User: The target is the endoribonuclease YbeY from Lentisphaerota.

Target sequence: MSISLAKEAGRPALRRRRQLLTVLKAAATLAGLEHECGVIAVCLLGKKHMAELNEAFLNHHGPTDVLTFDLRQDARPSAPAITDDDELVIAEIDVCPAVAVEYVGAHGGNPSRELVLYIVHGMLHLSGEDDQTPAARRAMRAAEKRVMDALSQRFDLERFF

Starting minibinder: MKKNDKVQIPLRLREDDKGNYYIMLYISFEGKKIVIKLEIESEDDYKAFKKYLEAEGIAVASN

Expert: Every structure and binding effect discussed here is computed, not measured.

User: Does D17L+M24E reduce the binder's affinity for the target?

Expert: Yes, predicted affinity decreases. The binder's loop residue D17 makes a backbone hydrogen bond with target L5, and M24, on its third strand, lies against target E92. The variant has no reliable docked structure. A glutamate facing E92 could be repelled, though either mutation may be responsible.

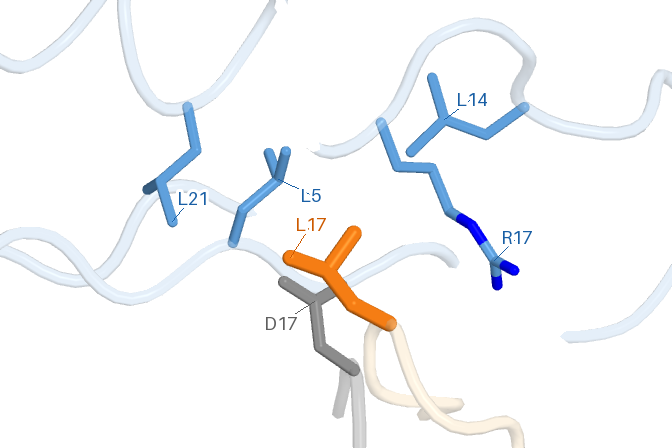
D17L near target L5 and R17, with the old side chain gray, the new one orange and target residues blue. The close-ups each come from a single predicted structure, whose polar contacts are dashed; the text follows the consensus of the predictions, so the two can differ.

User: Verdict on R14W+V35Y?

Expert: Detrimental, by prediction. R14, on the binder's second strand, forms salt bridges with target E92 and D94, while V35, on the fourth, nestles against target F57, F69 and L71. The new binding mode is uncertain, but tryptophan cannot replace those salt bridges, and tyrosine may crowd the hydrophobic patch.

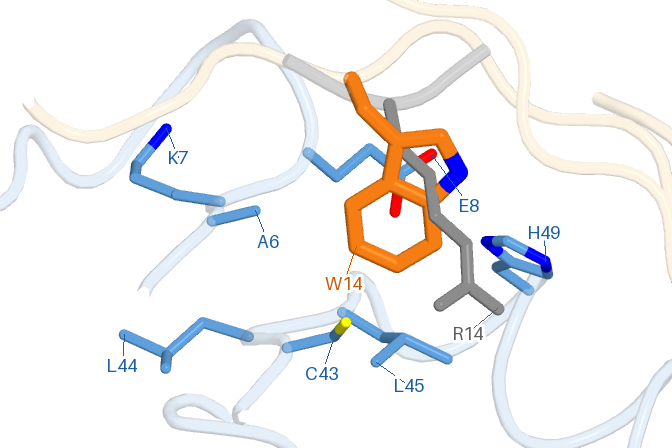
R14W with target E8, C43 and L45.

User: Rate R12D+D16V: helps, hurts, or neutral?

Expert: Neutral in the predictions, so the starting design remains the running best. The binder's loop residue R12 pairs with target E52 but also sits near the like-charged K48. D12 gives up both, keeping only contact with target H49, which may be an even trade. Binder position 16 only grazes the target either way, and neighboring D17 loses hold of target L5.

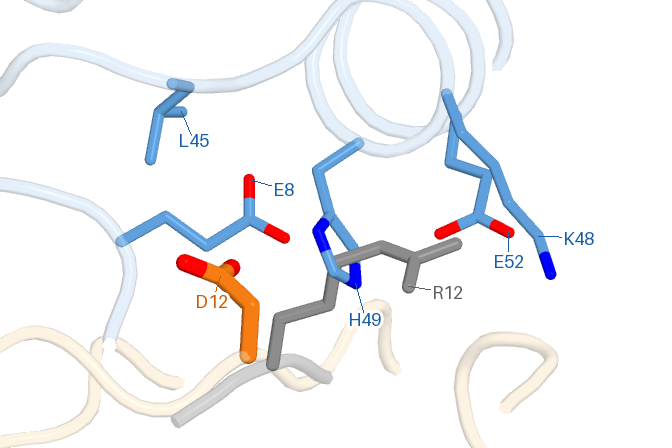
R12D with target E8, K48, H49 and E52.

User: Does E15R+D17S improve binding, or is it a liability?

Expert: It's a predicted liability. E15, on the binder's second strand, holds target K7 through a backbone hydrogen bond and a salt bridge. The variant cannot be placed with confidence. Arginine would put like charges together, and serine alters the loop beside target L5.

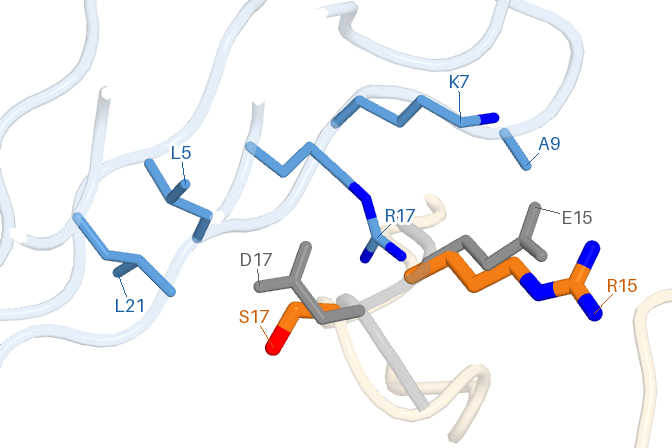
E15R and D17S overlaid on the earlier pose, near target L5, K7 and R17.

User: Does D16E+D17E weaken binding?

Expert: Yes, modelled affinity drops, and no dependable complex emerges. Both binder residues lie along the target's strand around L5 and A6. Their charges are preserved, so the extra length might disturb the local backbone, but the contacts don't settle it.

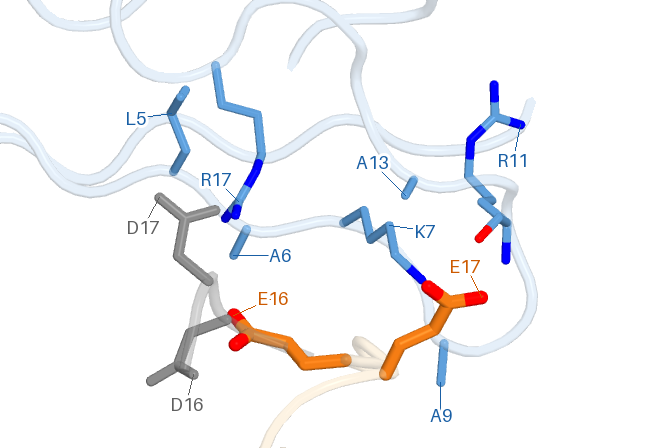
D16E and D17E overlaid on the earlier pose, near target L5, A6 and R17.

User: Verdict on E15W+K37L?

Expert: Predicted to be detrimental. Tryptophan removes the binder's charge pairing with target K7, and leucine replaces a fourth-strand lysine that just brushes target V89. The lost salt bridge is a plausible cause, though the docking is too uncertain to show it.

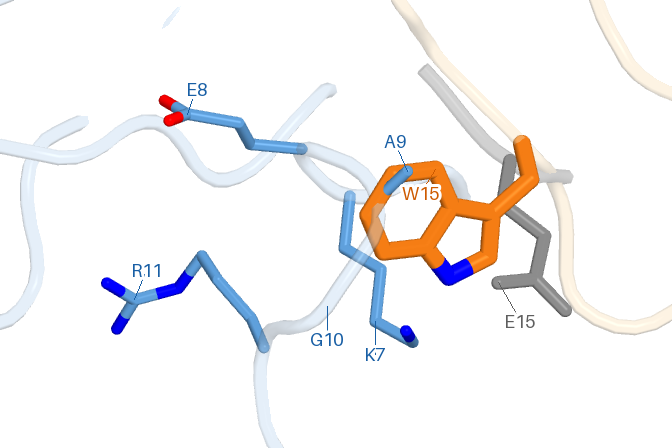
E15W overlaid on the earlier pose, near target K7, E8 and A9.

User: Does P10F+N63V help, hurt, or make no difference?

Expert: It's expected to hurt. P10, on the binder's first strand, rests against the target helix at E52, L53 and A56, while its terminal N63 hardly reaches target E8. No trustworthy pose results. Phenylalanine may be too bulky for proline's place.

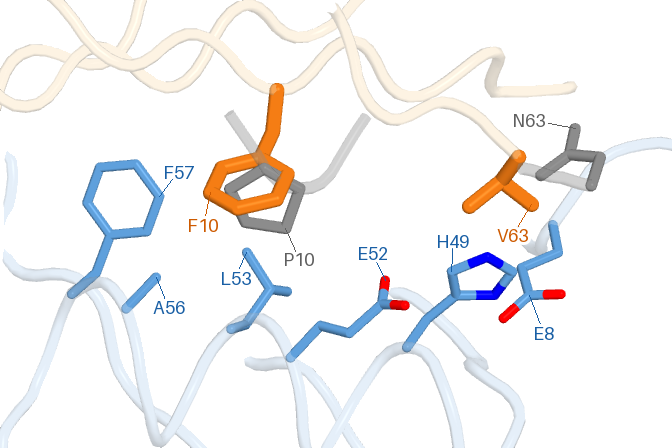
P10F and N63V with target E8, E52, L53 and A56.

User: Is D16P+Y26W an improvement or a liability?

Expert: A liability in the model, with the binder's placement unresolved. Y26, on its third strand, contacts target L53, F57 and F69 and hydrogen-bonds to D94. Tryptophan may overfill that site, and proline, lacking a backbone NH, could distort the binder's second strand.

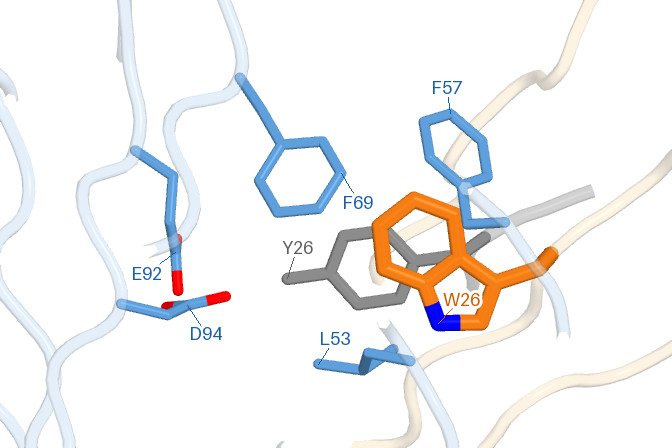
Y26W overlaid on the earlier pose, among target L53, F57, F69 and D94.

User: Does Y22L+Y26L reduce affinity?

Expert: Yes, computed affinity falls. Both rings leave the binder's third strand, Y22 from beside target A6 and Y26 from the patch around target F57. The new contacts are unclear, but leucine may cover these surfaces less well than a flat ring.

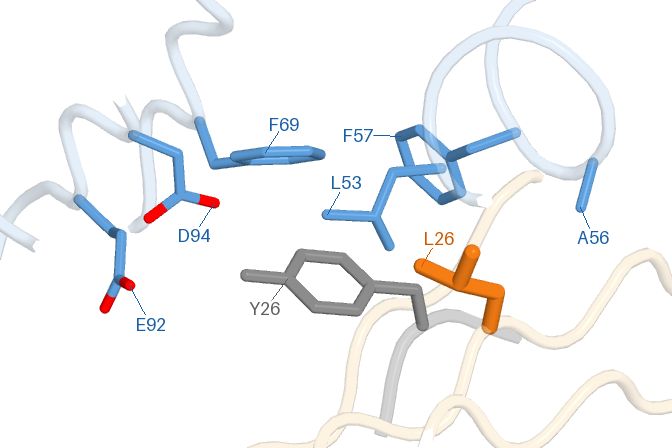
Y26L overlaid on the earlier pose, among target L53, F57 and F69.

User: Verdict on Y26F+S28I?

Expert: Beneficial, as predicted, and this variant becomes the running best. Binder F26 keeps the contacts with target L53, F57 and F69 while giving up the hydrogen bond to D94. Further along that strand, S28 skims target A56, whereas I28 skims F57.

Elsewhere, binder Y22 gains a hydrogen bond to target E92 and binder K37 settles against V89, while binder P10 and R12 lose contact with A56 and K48, respectively. A less polar face may suit the patch, but neither mutation can be credited alone.

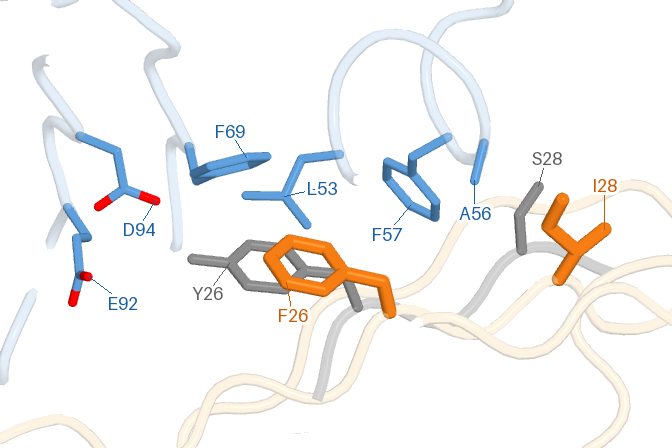
Y26F and S28I with target L53, A56, F57, F69 and D94.

User: Rate D17E+M24K: helps, hurts, or neutral?

Expert: It hurts badly in the predictions, leaving no credible pose. In the running best, binder D17 pairs with target R17 as well as L5. Lysine at binder position 24 might seem to complement target E92, yet variants with either charge there fare worse. The site may prefer uncharged methionine, although both variants also change D17.

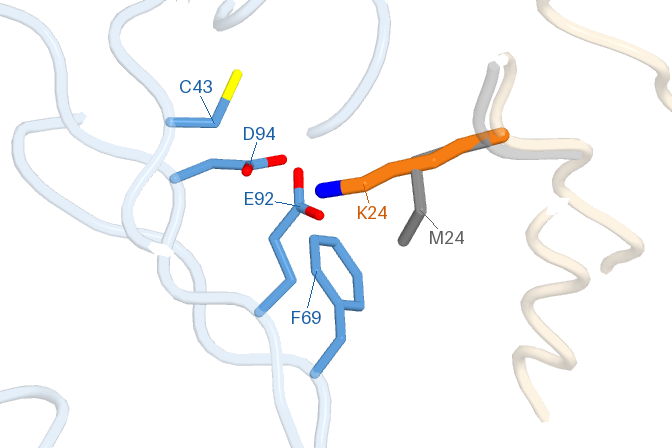
M24K overlaid on the earlier pose, near target F69, E92 and D94.

User: Does K33E+V60Y improve binding, or is it a liability?

Expert: It's a large predicted liability. K33, on the binder's fourth strand, lies against target F57 and hydrogen-bonds to its backbone. Glutamate's side chain cannot donate such a bond. Binder V60 has no steady target contact, so tyrosine there might act through the fold. The complex is too uncertain to separate these effects.

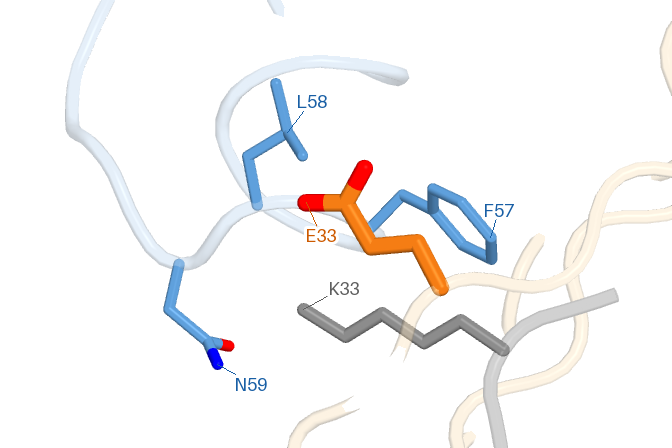
K33E overlaid on the earlier pose, near target F57, L58 and N59.

User: Does E15S+F26Y lower affinity?

Expert: Yes, predicted affinity falls sharply, and the docking becomes unreliable. Serine removes the binder's salt bridge to target K7, while tyrosine returns a hydroxyl to the patch at target F57. The starting design docks with that tyrosine, which casts suspicion on E15S without isolating it.

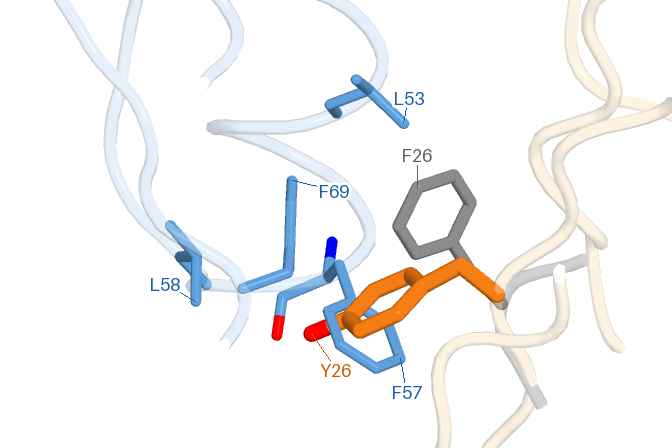
F26Y overlaid on the earlier pose, among target L53, F57 and F69.

User: Verdict on E15R+V35A?

Expert: Strongly detrimental in the model, with no settled pose. The binder again presents a positive charge to target K7, and alanine probably leaves a gap where valine meets target F57, F69 and L71.

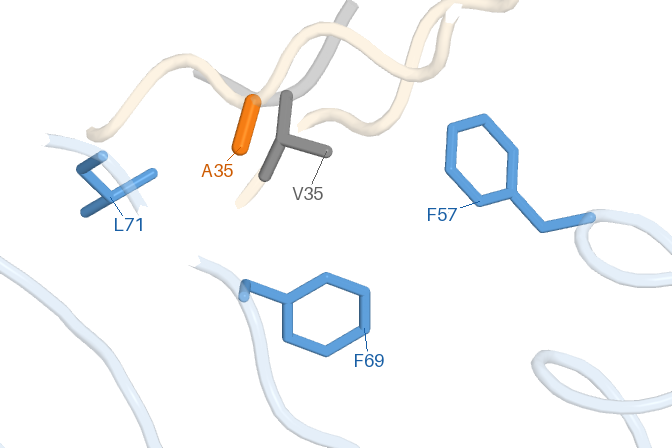
V35A overlaid on the earlier pose, beside target F57, F69 and L71.

User: How would you rate E15R+K33S?

Expert: It's expected to hurt greatly. Alongside the same charge reversal, serine is probably too short to reproduce binder K33's hold on target F57. The variant's own contacts can't be read reliably.

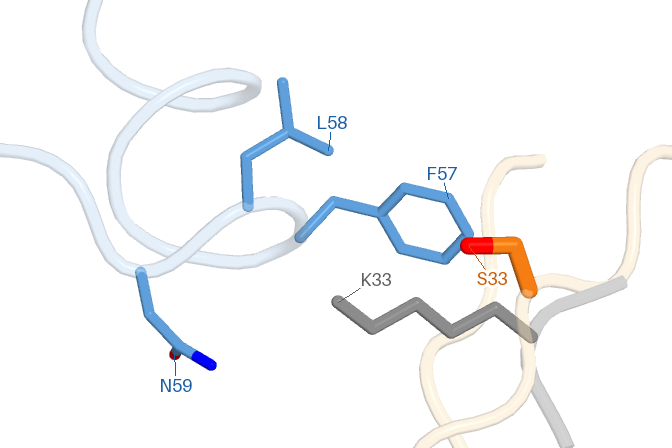
K33S overlaid on the earlier pose, near target F57, L58 and N59.

User: Does K37R+A61S improve binding, or is it a liability?

Expert: It greatly improves predicted binding and becomes the running best. Binder K37 contacts only target V89, whereas R37 also lies against L71 and forms a salt bridge with E92. Binder M24 gains contact with target F69. S61, on the binder's fifth strand, merely grazes target E52, where alanine has no steady contact. Arginine's reach and broad charged tip are the likelier explanation, though it isn't tested alone.

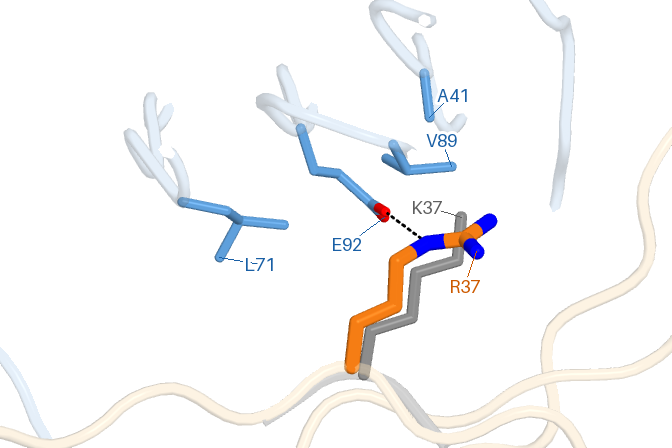
K37R with target A41, L71, V89 and E92.

User: Does R12H+R37F reduce affinity?

Expert: Yes, computed affinity drops steeply. Binder H12 keeps contact with target H49 and hydrogen-bonds to E52, but lacks arginine's salt bridges to E8 and E52. Binder F37 leaves target L71, V89 and E92 for P77, A79 and I82, and binder Y22 also loses E92. The new contacts apparently don't compensate. Since an earlier variant tolerates losing R12, R37F is the stronger suspect.

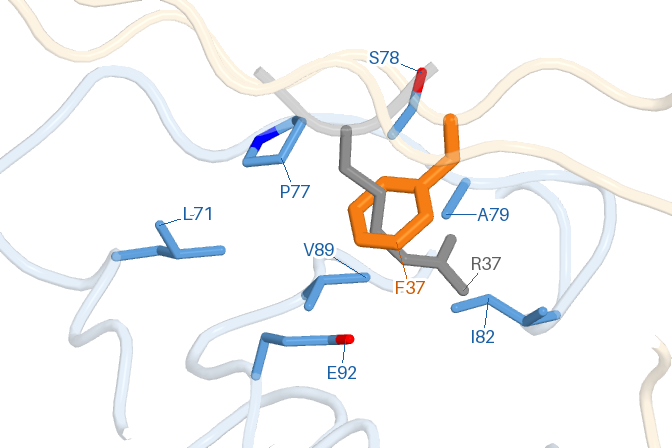
R37F with target L71, P77, A79, I82, V89 and E92.

User: Which design is best overall, and what does this target want?

Expert: The best carries Y26F+S28I+K37R+A61S, with far better predicted binding than the start and a confidently modelled interface.

Final sequence: MKKNDKVQIPLRLREDDKGNYYIMLFIIFEGKKIVIRLEIESEDDYKAFKKYLEAEGIAVSSN

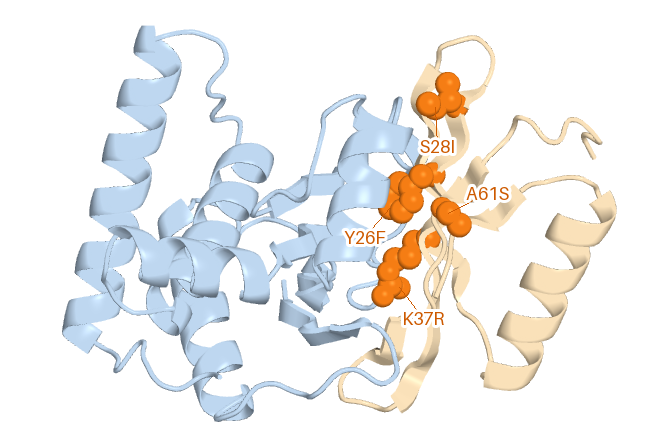
The final complex, with the target pale blue, the binder pale orange and the changed side chains as orange spheres.

The predictions favor nonpolar cover for the target's L53, F57, F69 and L71 patch, supplied by binder P10, M24, F26, I28 and V35, with K33 reaching the backbone of target F57. They favor arginines at binder positions 14 and 37 and tyrosine at 22 facing the acidic site around target E92 and D94. They also favor backbone pairing from binder L13, E15 and D17 to target A9, K7 and L5, with glutamate kept at 15 and aspartate at 17.

Binder position 12 appears more forgiving. Because the mutations come in pairs, the cautions are tentative: avoid charge at 24, short or acidic side chains at 33, large size changes at 10, 26 and 35, and aromatic rings in place of the arginines facing target E92.